An antibody Fv against a winged helix-turn-helix regulator

The starting design was an antibody Fv set against a winged helix-turn-helix transcriptional regulator from Belliella kenyensis. Nothing was measured: all structures and outcomes here were computed.

Target: MKSNHGHFKIQSNWISYNDTQKKILQHLFYHNQATISELVEVTGINDKTVRLYLNQFIDNEKVIDRLSDKQRDKNAKYAFKKL

Starting design: VH: EVQLQESGPSLVKPSQTLSLTCSVTGDSITSLPWSWIRKFPGNKLEYMGYIMRRGSADYHPSLKSRISITRDTSKNQYYLQLNSVTTEDTATYYCASDHADVWGAGTTVTVSS VL: DIVLTQSPATLSVTPGDSVSLSCRASQSVIGFLHWYQQKSHESPRLLIKYASERVSGIPSRFSGSGSGTDFTLSINSVETEDFGMYFCQQAAKSPTTFGGGTKLEIK

Numbering is sequential along each chain. HC and LC mark the binder's heavy and light chains, and unmarked residues are the target's.

LC Ile30, LC Phe32 and LC Tyr50 lay against a helical surface that included Trp14, Gln26 and Phe29, while CDR-L3 reached Tyr30. Salt bridges joined LC Lys49 to Asp19, LC Glu53 to Lys22 and HC Arg54 to Glu41.

Mutant 1. Engineered into the starting design, LC Tyr50 to Asn and LC Pro95 to Val greatly loosened predicted binding. The CDR-L2 tyrosine had rested against Trp14, Lys22 and Gln26, whereas the proline only grazed Tyr30. No reliable pose emerged, and the two effects could not be separated.

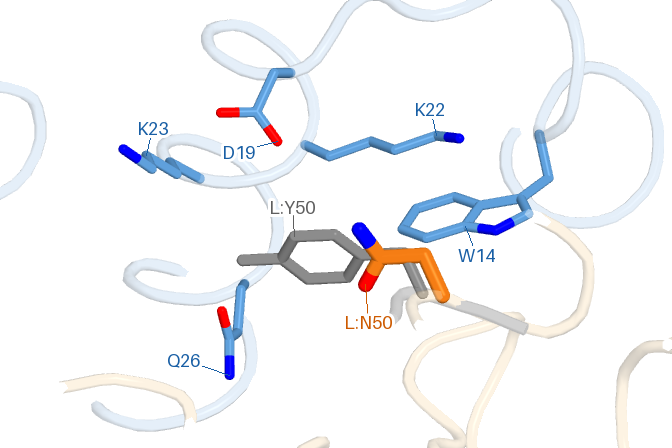
LC Tyr50 to Asn beside Trp14, Lys22 and Gln26, with the old side chain gray, the new one orange and target residues blue. Throughout, dashed lines are the polar contacts of just the one model drawn; a bond that most other predictions lack is treated as absent in the text.

Mutant 2. With HC Asp58 to Ser, the modelled complex stayed about as strong as before. This CDR-H2 aspartate had only brushed Tyr30 and serine made no consistent contact, so there was apparently little to lose.

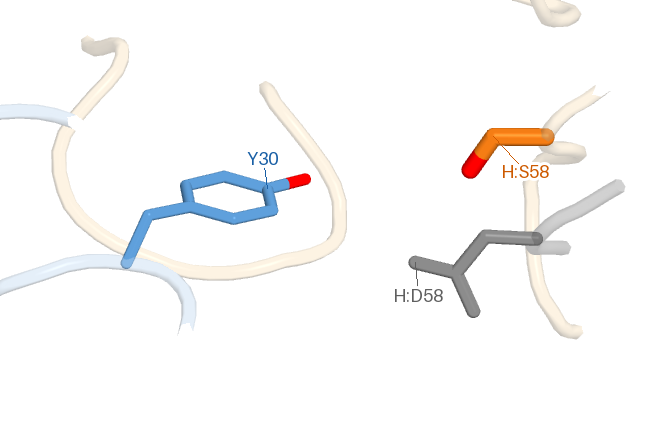
HC Asp58 to Ser near Tyr30.

Mutant 3. The predicted consequence of HC Arg54 to Tyr was weaker binding. Tyrosine still leaned on Glu41 and formed a backbone hydrogen bond with it, and HC His99 gained contact with Lys23. Neither seemed to repay the lost salt bridge, which a neutral ring cannot form.

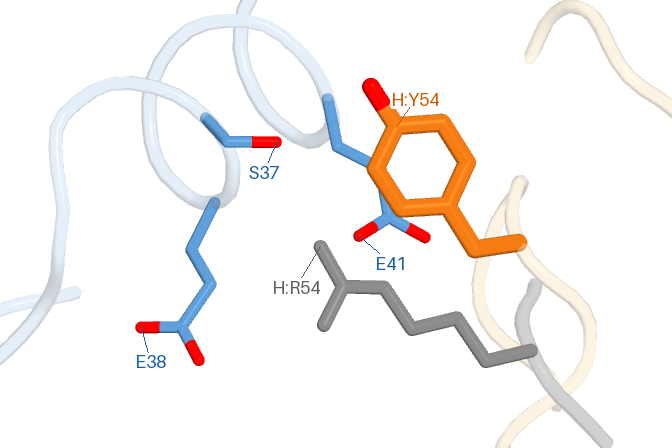
HC Arg54 to Tyr near Ser37, Glu38 and Glu41.

Mutant 4. A mutant combining HC Arg54 to Tyr, LC Ile30 to Ser, LC Tyr50 to Glu and LC Ala92 to Leu was predicted to bind far worse than the best design so far. Its placement was uncertain. The Glu41 charge partner and two large side chains beside Trp14 had gone together, leaving no single culprit.

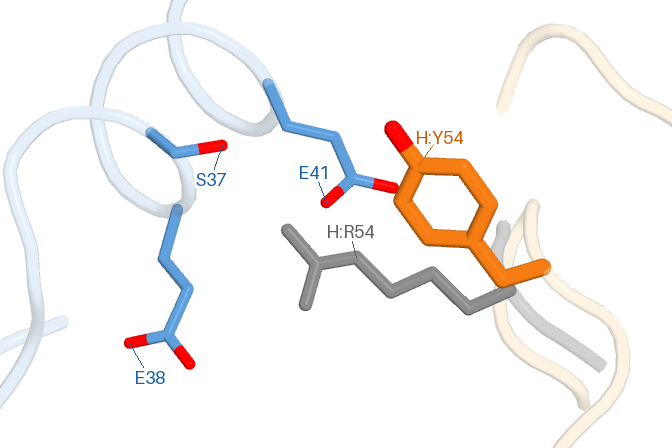
HC Arg54 to Tyr near Glu38 and Glu41, overlaid on the earlier pose.

Mutant 5. The LC Tyr50 to Leu mutant's predicted affinity fell sharply, with no dependable pose. This edit isolated the position. Leucine is hydrophobic too, so the surface between Trp14 and Lys22 probably needed tyrosine's broad, flat ring.

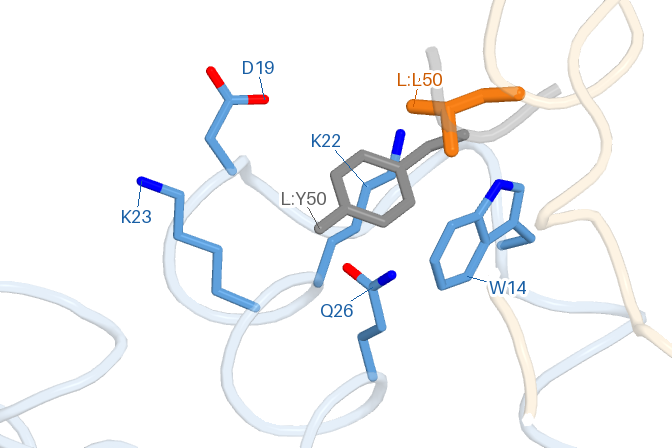
LC Tyr50 to Leu beside Trp14, Lys22 and Gln26.

Mutant 6. Relative to the best design so far, HC Tyr50 to Trp with LC Ala51 to Val greatly weakened the computed association. The old residues had just skimmed His31 and Trp14, respectively. Larger replacements may have crowded the interface, but without a trustworthy pose the contacts could not explain the loss.

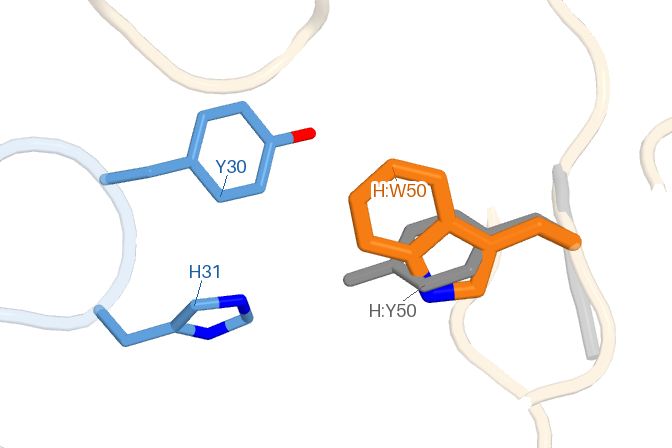
HC Tyr50 to Trp near Tyr30 and His31, overlaid on the earlier pose.

Mutant 7. Introduced into the best design so far, LC Ala91 to Leu roughly preserved predicted binding. The backbone hydrogen bond with Gln26 survived, and leucine added packing against that residue to no clear benefit. The edit was not kept.

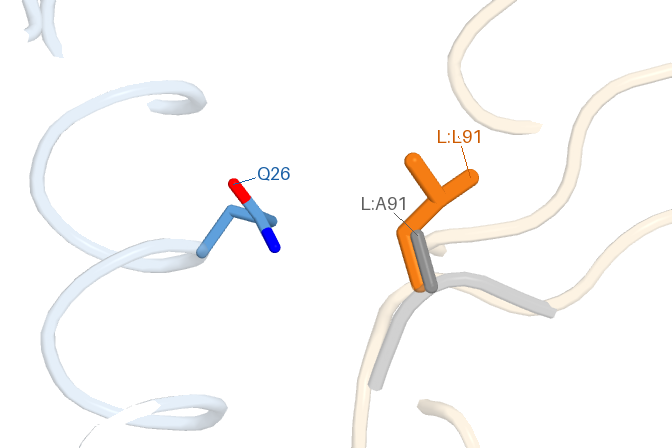
LC Ala91 to Leu beside Gln26.

Mutant 8. Owing to HC Arg54 to Met, LC Gly31 to Asp, LC Phe32 to Tyr and LC Tyr50 to Arg, the modelled complex weakened drastically and had no settled pose. LC Phe32 had nestled among Trp14, Leu25, Gln26 and Phe29, where a hydroxyl might fit poorly. Losing LC Tyr50, however, could have been enough.

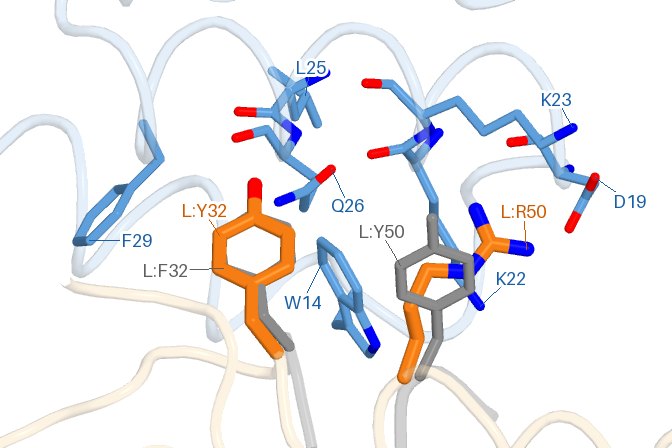
LC Phe32 to Tyr and LC Tyr50 to Arg around Trp14, Gln26 and Phe29, overlaid on the earlier pose.

Mutant 9. For LC Ile30 to Asn, the computed consequence was much weaker binding. This CDR-L1 isoleucine had packed against His7, Ile10, Gln11, Trp14 and Phe29. No credible pose remained, suggesting that a polar amide was a poor substitute on this largely hydrophobic patch.

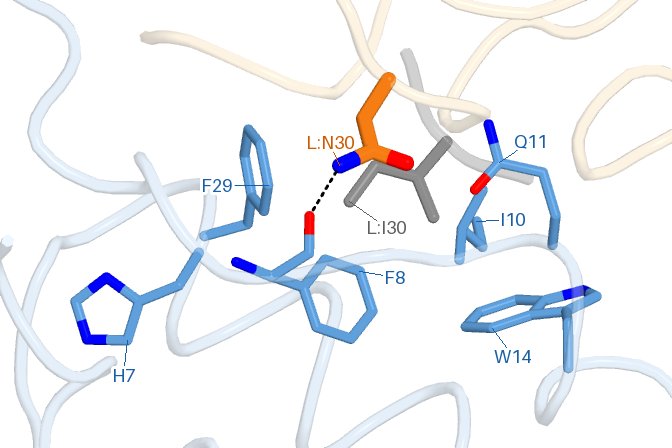
LC Ile30 to Asn among His7, Ile10, Trp14 and Phe29.

Mutant 10. A design with LC Gly31 to Ile, LC Lys49 to Tyr, LC Lys93 to Trp and LC Ser94 to Leu was expected to bind far worse than the best design so far. It could not be placed reliably. The set removed the charge facing Asp19 and added bulk near Trp14 and Tyr30, and either might have hurt.

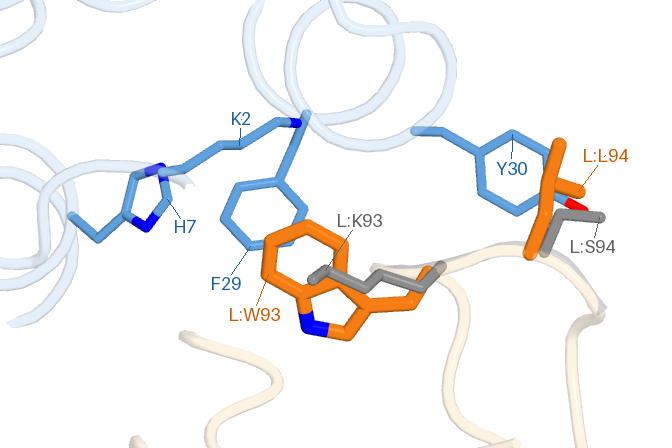
LC Lys93 to Trp and LC Ser94 to Leu near Phe29 and Tyr30, overlaid on the earlier pose.

Mutant 11. With HC Arg54 to Ala, LC Phe32 to Met, LC Tyr50 to Gln and LC Lys93 to Trp, predicted affinity dropped steeply. The pose was unresolved. Both rings against Trp14 had become flexible chains and the Glu41 salt bridge was no longer possible, offering several plausible causes.

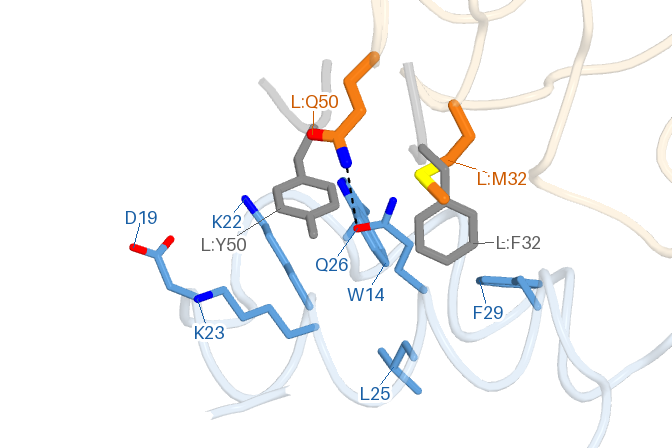
LC Phe32 to Met and LC Tyr50 to Gln around Trp14, Lys22 and Phe29.

Mutant 12. Against the best design so far, HC Tyr50 to Lys, HC Asp58 to Gly, LC Gly31 to Leu and LC Tyr50 to Asn severely weakened the modelled association, leaving no convincing pose. The first three positions had touched the target only lightly, making the missing LC tyrosine the leading suspect.

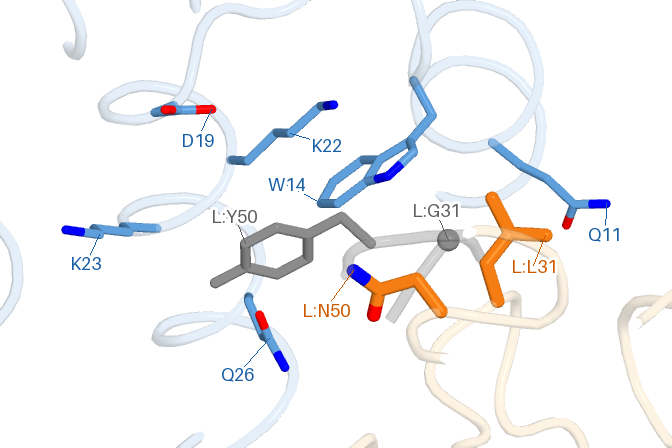
LC Tyr50 to Asn and LC Gly31 to Leu near Gln11, Trp14 and Lys22.

Mutant 13. Built into the best design so far, LC Ile30 to Leu loosened predicted binding. Leucine held on to His7, Gln11 and Phe29 but lost Ile10 and Trp14. It did less harm than asparagine, suggesting that hydrophobicity helped but that branching mattered too.

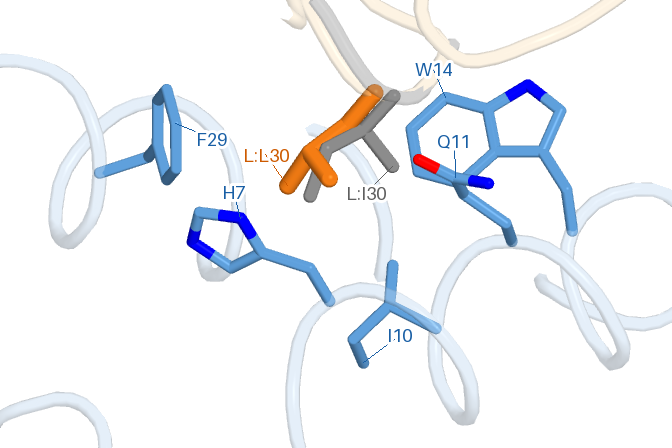
LC Ile30 to Leu among His7, Ile10, Trp14 and Phe29.

Mutant 14. Owing to LC Gly31 to Gln and LC Ala92 to Leu, the computed complex strengthened, and this became the best design so far. Glutamine packed against Trp14, which glycine had only grazed. Leucine kept the Phe29 contact and gained a backbone-to-backbone hydrogen bond with Tyr30. Together these apparently outweighed LC Ile30 slipping off Ile10 and Trp14, and LC Lys49 losing its bridge to Asp19.

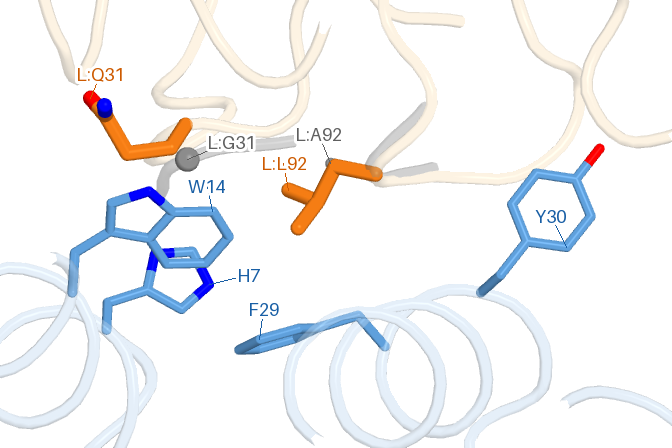
LC Ala92 to Leu and LC Gly31 to Gln near Trp14, Phe29 and Tyr30.

Mutant 15. The predicted consequence of adding LC Ser94 to Asn was stronger binding, and the edit was carried forward. Serine had simply rested against Tyr30, while the longer amide also hydrogen-bonded to it. The LC Lys49 bridge to Asp19 returned as well, and both probably helped.

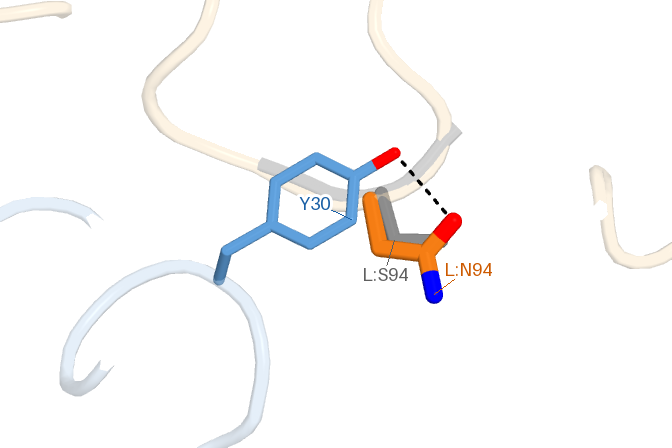
LC Ser94 to Asn beside Tyr30.

Mutant 16. Relative to the best design so far, a mutant with HC Asp58 to Ser, HC Asp98 to Lys, LC Ala91 to Asp and LC Lys93 to Arg was predicted to bind better, and all four edits were kept. In CDR-H3, position 98 traded a salt bridge with Lys23 for a hydrogen bond to Gln26. LC Asp91 added packing on Gln26 and retained the backbone bond, and LC Thr96 gained a hydrogen bond to Tyr30. HC Ser58 eased off His31, LC Arg93 made only glancing contacts, and HC Arg53 lost a bond to the Val42 backbone. Closer engagement of Gln26 and Tyr30 may explain the gain, though no edit could be credited alone.

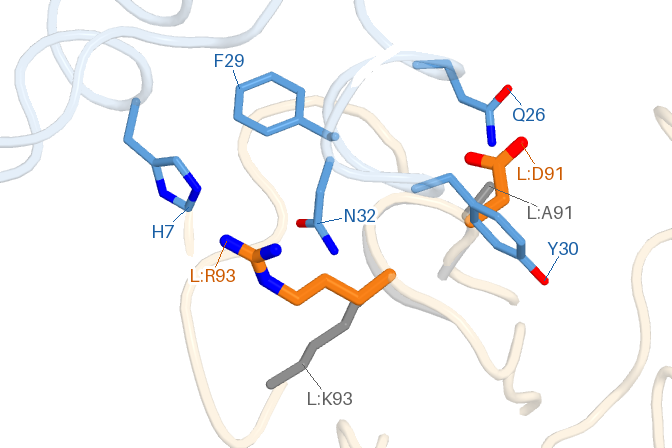
LC Lys93 to Arg and LC Ala91 to Asp near Gln26, Phe29 and Tyr30.

Mutant 17. With HC Ala57 to Thr and LC Arg93 to Leu, predicted affinity was about maintained, and neither edit was kept. HC position 57 stayed clear of the target. Leucine swapped arginine's light touches for packing on Met1, while HC Arg53 lost its bond to the Glu41 backbone.

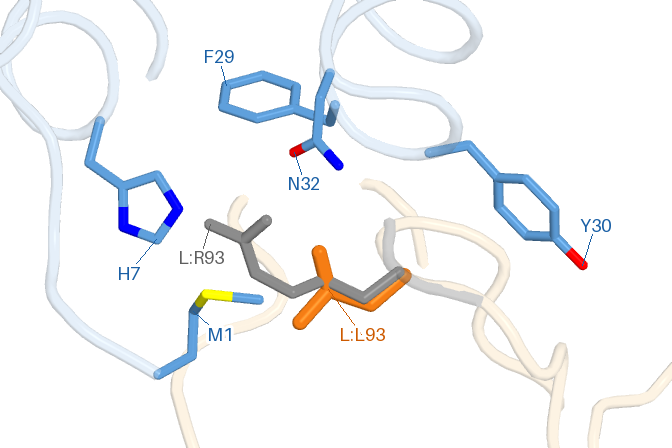
LC Arg93 to Leu near Met1, His7, Phe29 and Tyr30.

The best design overall was mutant 16, which also carried the edits of mutants 14 and 15. It had a confidently modelled interface and was predicted to bind far better than the start.

Final design: VH: EVQLQESGPSLVKPSQTLSLTCSVTGDSITSLPWSWIRKFPGNKLEYMGYIMRRGSASYHPSLKSRISITRDTSKNQYYLQLNSVTTEDTATYYCASKHADVWGAGTTVTVSS VL: DIVLTQSPATLSVTPGDSVSLSCRASQSVIQFLHWYQQKSHESPRLLIKYASERVSGIPSRFSGSGSGTDFTLSINSVETEDFGMYFCQQDLRNPTTFGGGTKLEIK

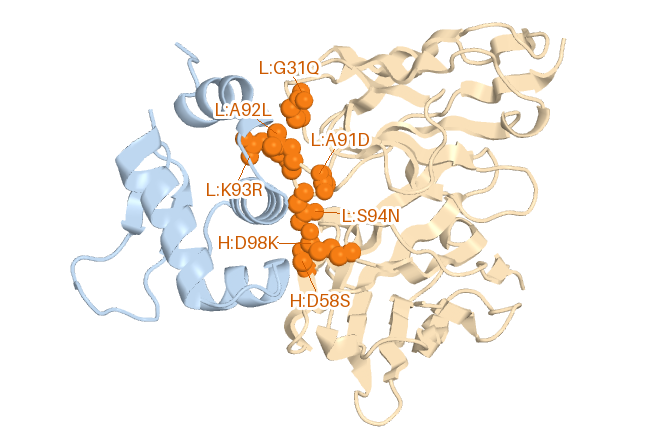
The final complex, with the target pale blue, the binder pale orange and side chains that differ from the start as orange spheres.

For this target, the predictions favored covering Trp14 and Phe29 with well-fitted hydrophobic side chains: tyrosine at LC 50, isoleucine at LC 30 and phenylalanine at LC 32, though the last was never changed alone. Glutamine at LC 31 and leucine at LC 92 helped as a pair.

Around that core, they favored hydrogen bonds to Tyr30 from LC Asn94 and LC Thr96 and, within a combined change, to Gln26 from HC Lys98 and LC Asp91. Arginine at HC 54 suited Glu41, and LC Lys49 and LC Glu53 supplied opposite charges for Asp19 and Lys22. HC 57, HC 58, LC 91 and LC 93 appeared more tolerant. The models argued against replacing LC Tyr50, putting a polar or differently branched residue at LC 30, or giving up the positive charge facing Glu41.